User: The target is a DUF4258 domain-containing protein and the binder is a nanobody. How does the starting design sit?

Target: MVGGSRAKLADILEAIQLGHVRITDHAYEEANADELKFDEIYFSALHGVVIEEYADDSPYPSVLIFGQTFAGDPVHSVWAYSELNGWAVLITVYRPDPNRWIDCKVRKK

Starting nanobody: EVQLVESGGGLVQPGRSLTLSCAASGFTSSNSLMGWYRQAPGKQRELVAAIYGRLSIYADSVKGRFTISRDNAKNSIYLQMNSLRPEDTALYYCALLPRGTSLGSDSPDNYWGQGTQVTVSS

Modelled complex:
Amino acid sequence: MVGGSRAKLADILEAIQLGHVRITDHAYEEANADELKFDEIYFSALHGVVIEEYADDSPYPSVLIFGQTFAGDPVHSVWAYSELNGWAVLITVYRPDPNRWIDCKVRKK
Amino acid sequence: EVQLVESGGGLVQPGRSLTLSCAASGFTSSNSLMGWYRQAPGKQRELVAAIYGRLSIYADSVKGRFTISRDNAKNSIYLQMNSLRPEDTALYYCALLPRGTSLGSDSPDNYWGQGTQVTVSS
Repeated sequence: MVGGSRAKLADILEAIQLGHVRITDHAYEEANADELKFDEIYFSALHGVVIEEYADDSPYPSVLIFGQTFAGDPVHSVWAYSELNGWAVLITVYRPDPNRWIDCKVRKK
Repeated sequence: EVQLVESGGGLVQPGRSLTLSCAASGFTSSNSLMGWYRQAPGKQRELVAAIYGRLSIYADSVKGRFTISRDNAKNSIYLQMNSLRPEDTALYYCALLPRGTSLGSDSPDNYWGQGTQVTVSS
């Protein structure tokens, strides 16, 4: 089987580094609430790793990326790719709550 | 094998400029971020600027004064440092950060040059 989330990730990362990013109103509010600057969010995704995949997300499949701020703090960002537009879409972003995540990578029940 | 060689450091007066260069060889990963870190005496190494494709990012303390750039043909990155201050005095390291590695100064998976000293003094 060829394709899947690995191909989508490459498209997302390319779009981010080209500046082809759309930020949802929700992601904008979450970034402000968690005091995350967008340049740090972008670099956290470019340098990060996919830890969950949401193939059934609408309107597009999405991935959860674990990365870090400049200070090394964990960041979770959820990204989708719009093939029609060639844009990465930041769906949400937050600092992972250790009460909900093991080592910031594995979701607790 | 990845090798990173920095150059361009020196002693300069406050308000002056320097350009640092980093030549990379043995590059085997297309998904790596490259950047500049610095370490002042008695302090931890800190990220100063990083570049991935056309995206550049800077520490707040250097924004507007420093510019990172990349020359893909020479497999090199540069740091243009303008309006230098005594607080910029440090050993400056070029780094290559494979995707998914820690941004911490002591990560064993990151590649580092030997450093080039920048001293800003009257």

Advisor: It covers a largely helical patch around target F43, L46 and H47. Binder L33, in CDR1, lies against target F43 and H47. CDR2 spreads across target Q17, Y42, F43, L46 and F70, while CDR3 hydrogen-bonds to the target's A45 to G48 stretch and to its Q68. All structures and outcomes here are computed, and none is measured. Each mutant is compared with the baseline, the best design so far.

User: What happens with R54E and L55Y in CDR2?

Advisor: The calculation strongly disfavors the pair. Binder R54 only grazes target Q17 and L18, whereas L55 rests against target Y42 and F43. The mutant has no reliable pose, so the charge reversal and the bulkier ring are both possible causes.

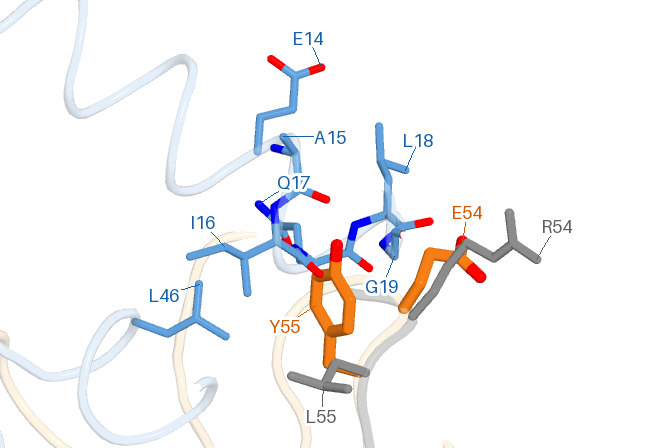
R54E and L55Y are overlaid on the earlier pose near target Q17, L18 and L46, with old side chains gray, new ones orange and target residues blue. Only one of the repeated predictions is pictured each time, with dashes for its possible hydrogen bonds; the text goes by what most predictions agree on, which may be fewer bonds.

User: And P98G in CDR3?

Advisor: It underperforms badly in silico. The proline makes only slight contact with target H47, yet the glycine mutant cannot be placed with confidence. Proline restricts the backbone and glycine frees it, so the loop may lose a useful shape.

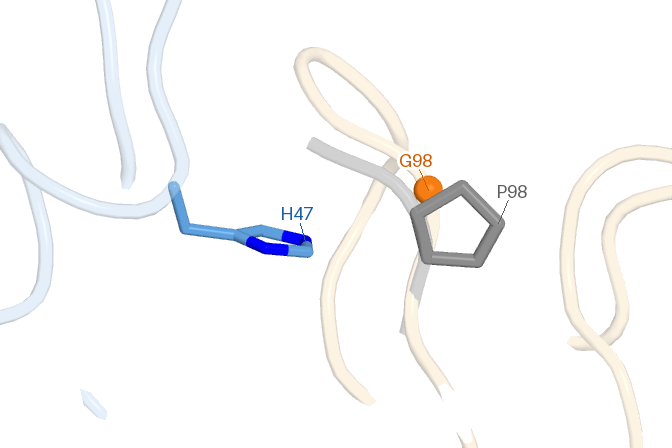
P98G is shown beside target H47.

User: What about Y52K in CDR2 with L103F in CDR3?

Advisor: This mutant is predicted to be damaging. Binder Y52 touches target Q17 and L46, and lysine keeps only L46. Binder L103 lies against target H47 and bonds through its backbone to target Q68; phenylalanine touches both and adds target F43, but lacks that hydrogen bond. The cost could come from the lost bond or from a charge beside a hydrophobic residue.

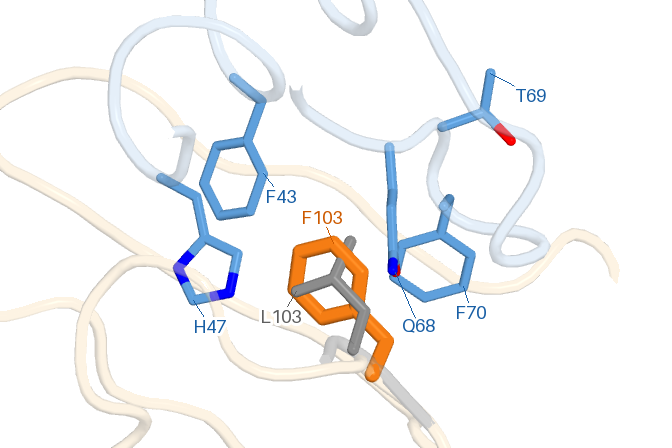
L103F is shown with target F43, H47, Q68, T69 and F70.

User: How do L33Y in CDR1 and R99M in CDR3 fare?

Advisor: They are heavily disfavored by the calculation. In the baseline, L33 meets target F43 and H47, and R99 hydrogen-bonds to the backbone of target A45, L46 and G48. Methionine cannot replace arginine's hydrogen-bond donors, and tyrosine may crowd the leucine's site, but there is no trustworthy pose to check either idea.

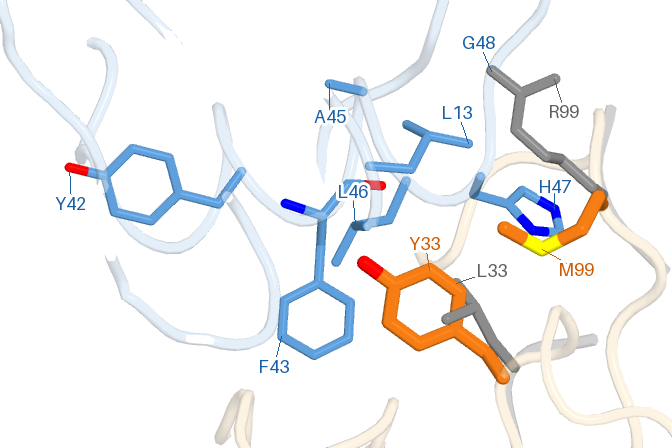
L33Y and R99M are overlaid on the earlier pose near target L13, F43, L46, H47 and G48.

User: What does G53E do in CDR2?

Advisor: The prediction is severe damage. The backbone of binder G53 hydrogen-bonds to target Q17, and with glutamate no dependable pose emerges. The loop may need glycine's small size or its unusual backbone angles here.

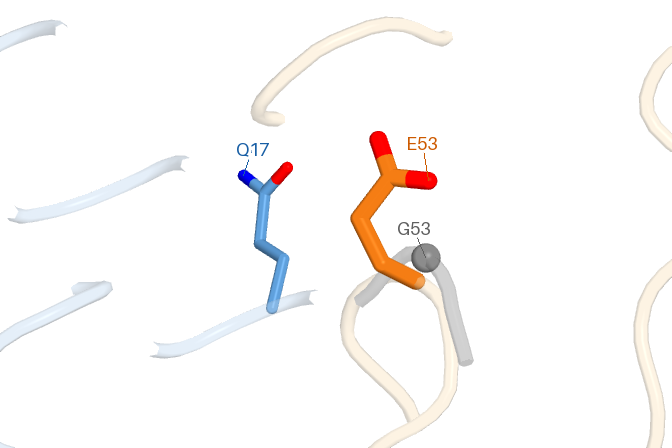
G53E is shown beside target Q17.

User: And Y52I?

Advisor: It outperforms the starting design in silico and becomes the baseline. Tyrosine touches target Q17 and L46, while isoleucine gives up Q17 and settles among target F43, L46 and H47. A compact, branched hydrophobic side chain plausibly fits this helical surface better. Elsewhere, binder G100 gains a backbone hydrogen bond to target Q68, binder L103 trades target H47 for F43 and F70, and binder K63 is no longer near the like charge of target K37.

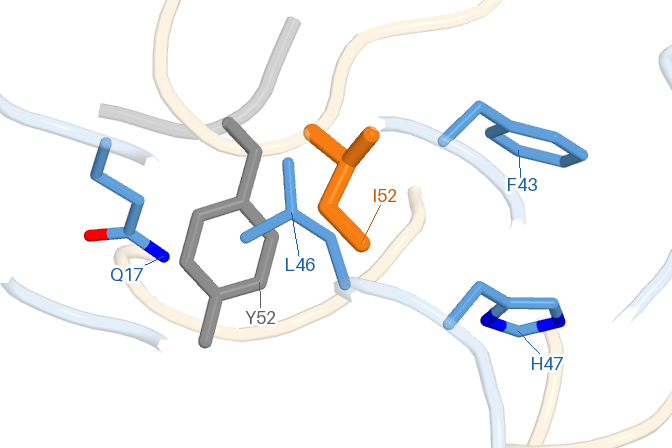
Y52I is shown with target Q17, F43, L46 and H47.

User: From there, what about I52L with L55G?

Advisor: That combination underperforms by a wide margin in silico. Binder I52 and L55 both touch target F43, with L55 also reaching target D39 and Y42, and the mutant has no convincing pose. Leucine moves the branch point at 52 and glycine removes the side chain at 55, so either could loosen the fit.

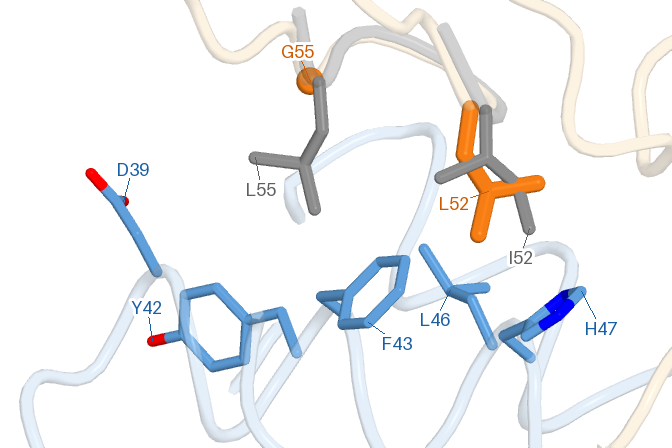
I52L and L55G are shown with target D39, Y42, F43, L46 and H47.

User: How does G53E behave with I52 in place?

Advisor: It is again strongly disfavored by the calculation. Binder G53 now only brushes target Q17, and the mutant adopts a different pose with E53 against target T24. Since this baseline already lacks the G53 hydrogen bond, the trouble probably lies in size, charge or loop shape.

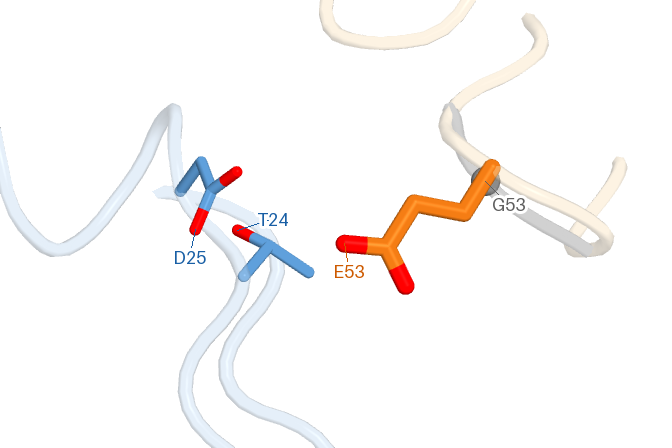
G53E is shown near target T24 and D25, with the old binder overlaid on the new pose.

User: What about I52P?

Advisor: It is predicted to be very damaging. Isoleucine sits against target F43, L46 and H47, whereas the proline mutant cannot be reliably positioned. Proline is also nonpolar, but it removes a backbone hydrogen-bond donor and may distort CDR2.

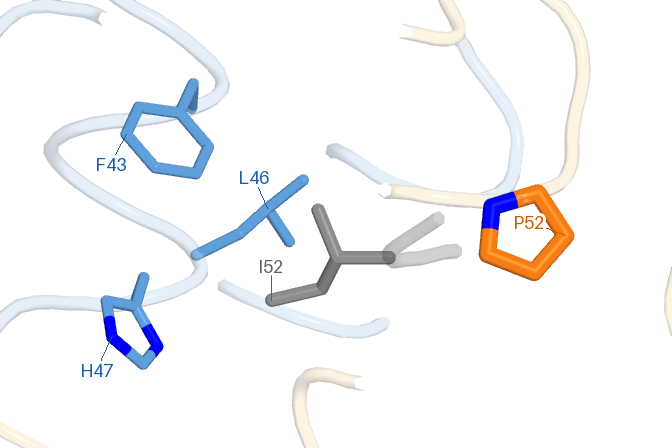
I52P is overlaid on the earlier pose beside target F43, L46 and H47.

User: And P98L?

Advisor: The calculation disfavors it. Leucine keeps the backbone hydrogen bond that proline makes to target H47 in this baseline, but binder I52 loses contact with target F43. Together with P98G, this suggests that the proline matters for loop geometry.

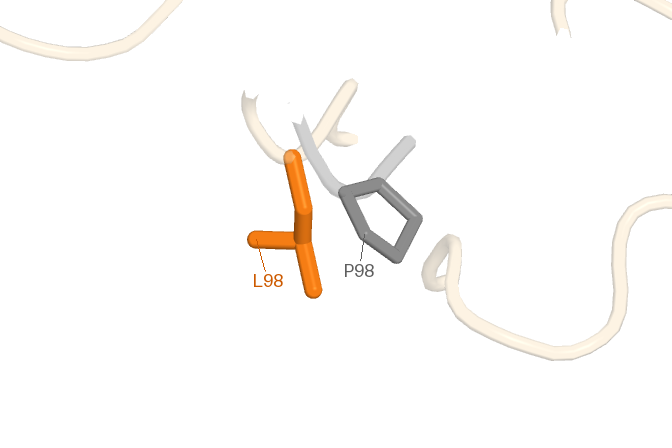
P98L is shown with no target residue close enough to be drawn.

User: What does G100S do in CDR3?

Advisor: It underperforms in silico. Serine retains glycine's backbone hydrogen bonds to target H47 and Q68, but neighboring binder T101 loses a hydrogen bond to H47. Even a small side chain may nudge this closely fitted loop.

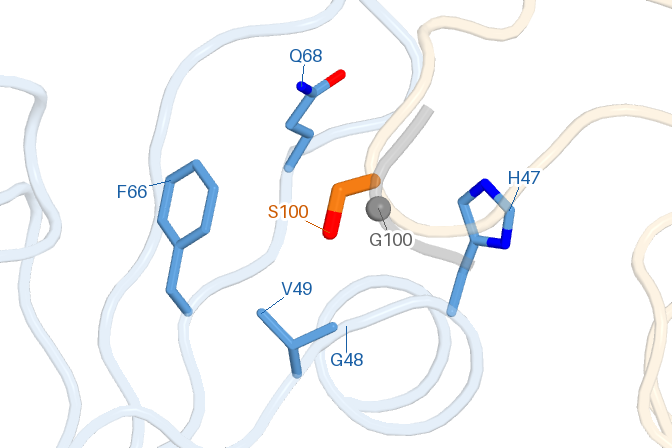
G100S is shown with target H47, G48, V49, F66 and Q68.

User: How about L55W with R99L?

Advisor: The pair is disfavored by the calculation. Tryptophan keeps target D39 and F43 and exchanges Y42 for L46. Binder R99 hydrogen-bonds to the backbone of target L46 and G48 and touches target V49, while leucine simply rests on target H47. Losing those bonds is a plausible cost, though the tryptophan may contribute.

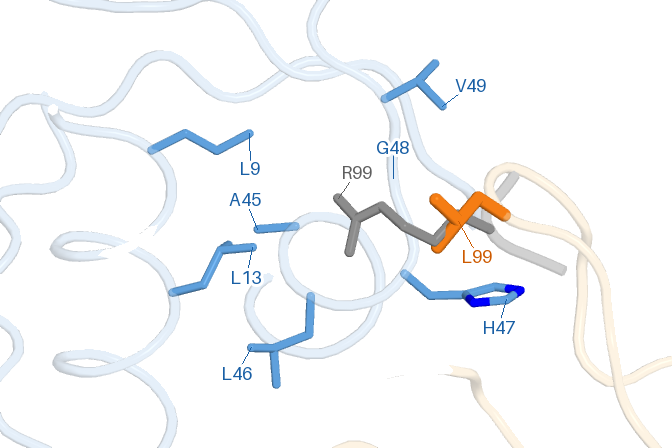
R99L is shown with target L13, L46, H47, G48 and V49.

User: What about I57F in CDR2 with T101G in CDR3?

Advisor: This mutant is favored by the calculation, so both mutations join Y52I in the baseline. Binder I57 touches target F43 and F70, and phenylalanine extends that to target D39 and L46. Glycine gives up threonine's hydrogen bonds to target H47 and makes little contact.

The pose also shifts. Binder L47 and A50 meet target F70, and binder L55 leaves target F43 and reaches I16. Binder I52 loses target H47, and G100 loses its bond to target Q68. The ring may fill the hydrophobic patch while glycine lets CDR3 adjust, but neither mutation can be credited alone.

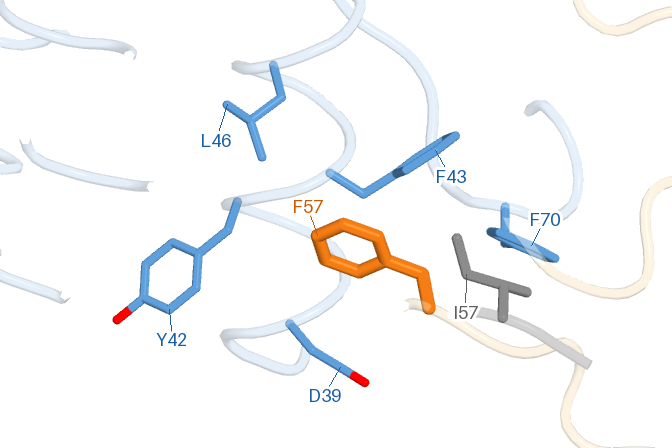
I57F is shown with target D39, Y42, F43, L46 and F70.

User: And L55N?

Advisor: It is predicted to be tolerated, with essentially no change, so the baseline keeps L55. Leucine lies against target I16 and Q17; asparagine touches target Q17 and L46 and hydrogen-bonds to the Q17 backbone. Binder I52 regains target H47, and R54 closes on target Q17 and L18. These gains may offset the lost hydrophobic contact.

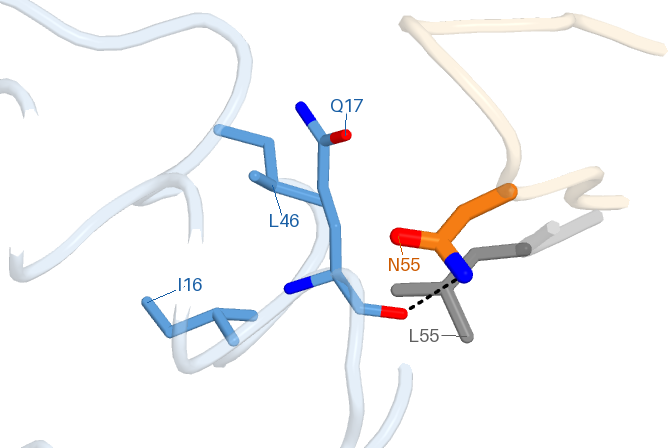
L55N is shown with target I16, Q17 and L46.

User: What happens with L55E and G101L?

Advisor: They underperform sharply in silico. In the baseline, L55 meets target I16 and Q17, and G101 skims target H47 and Q68. The mutant yields no credible pose. A partly buried charge at 55 or crowding at 101 could be responsible.

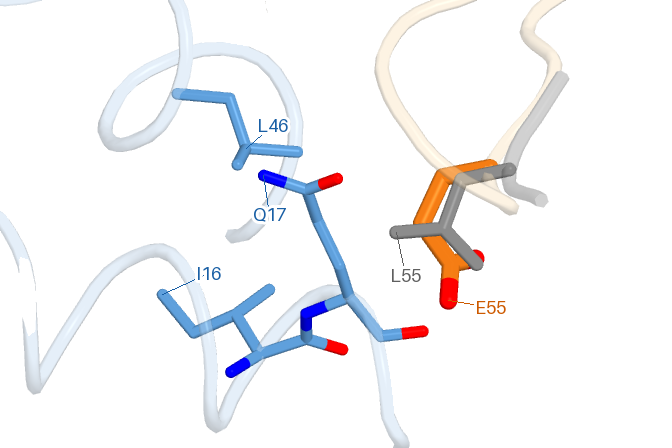
L55E is overlaid on the earlier pose near target I16, Q17 and L46.

User: What about R99L by itself?

Advisor: It is predicted to be damaging. Arginine lies along target L13 and H47 and hydrogen-bonds to the backbone of target G48, whereas leucine scarcely reaches target L13 and L46. This single mutation suggests that the site rewards arginine's length and its ability to donate hydrogen bonds to backbone carbonyls.

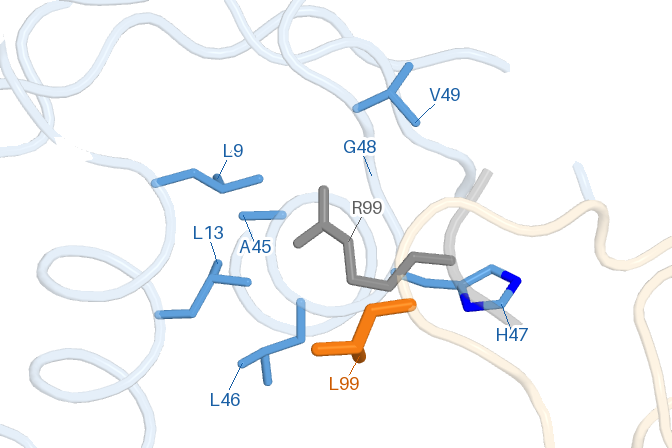
R99L is shown with target L9, L13, L46, H47 and G48.

User: And R99W with L103T?

Advisor: The calculation disfavors this mutant. Tryptophan touches target L46 and H47 but lacks arginine's bond to G48. Binder L103 touches target F43 and Q68; threonine keeps F43, adds H47, and hydrogen-bonds to Q68 and the T69 backbone. Binder L47 also gains target F43, and F57 gains target Y42. These additions do not explain the decline, which may reflect the missing arginine.

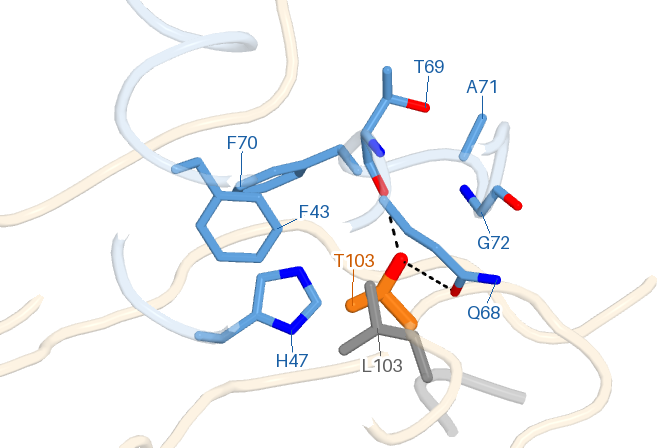
L103T is shown with target F43, H47, Q68, T69 and F70.

User: How does I52Y with R54G do?

Advisor: It comes out about level in silico, and the baseline stays. Tyrosine keeps isoleucine's contact with target L46 and adds Q17. Where R54 only grazes target Q17 and L18, glycine forms a backbone hydrogen bond to Q17, and binder F57 gains target Y42. Isoleucine's earlier advantage may therefore depend on the pose and the neighboring residues.

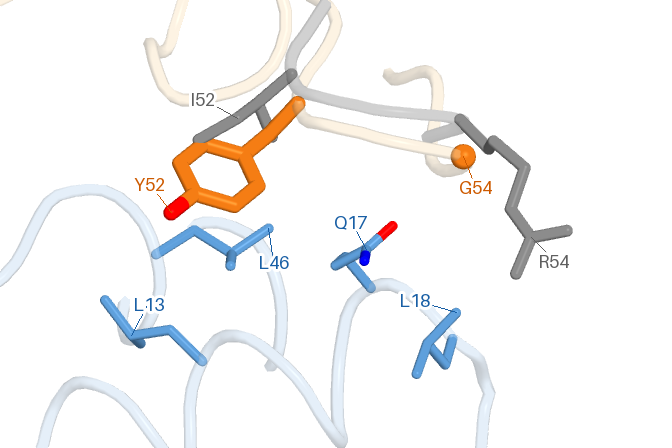
I52Y and R54G are shown with target L13, Q17, L18 and L46.

User: Which design is best overall?

Advisor: The one carrying Y52I, I57F and T101G. It far outperforms the start in silico, although its interface is predicted with only moderate confidence.

Final nanobody: EVQLVESGGGLVQPGRSLTLSCAASGFTSSNSLMGWYRQAPGKQRELVAAIIGRLSFYADSVKGRFTISRDNAKNSIYLQMNSLRPEDTALYYCALLPRGGSLGSDSPDNYWGQGTQVTVSS

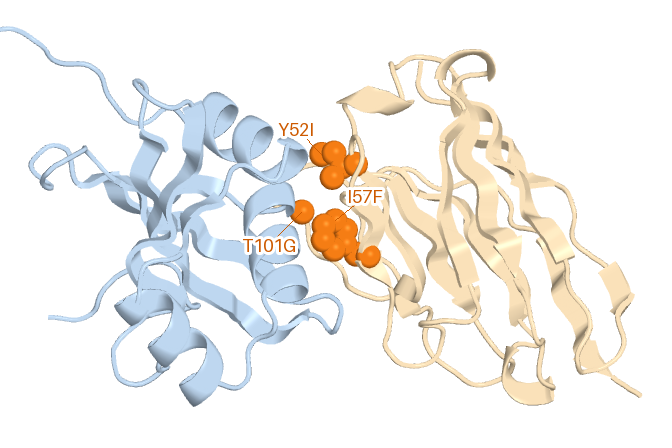
The whole final complex is shown with the target pale blue, the binder pale orange and the side chains that differ from the start as orange spheres.

User: What does this target want from a binder?

Advisor: The predictions favor hydrophobic cover over target F43, L46 and F70, together with hydrogen bonds to the target backbone at H47 and G48. Binder L33, I52, F57 and L103 supply much of the cover, with L47, A50 and A59 around target F70. Aromatic F57 is favored in company with G101. Isoleucine suits 52, though tyrosine paired with G54 matches it in the final setting. At the edge, binder D60 and K63 form modelled salt bridges with target K37 and D39, respectively.

In the binder's CDR3, the predictions favor proline at 98, the long hydrogen-bond donor arginine at 99, and glycine at 100. Binder position 55 accepts leucine or neutral, polar asparagine.

They argue against proline at 52, glutamate at 53, glycine or leucine at 98, hydrophobic replacements at 99 and serine at 100. Aromatic residues, glycine and glutamate at 55 are suspect too, but appear only alongside other mutations.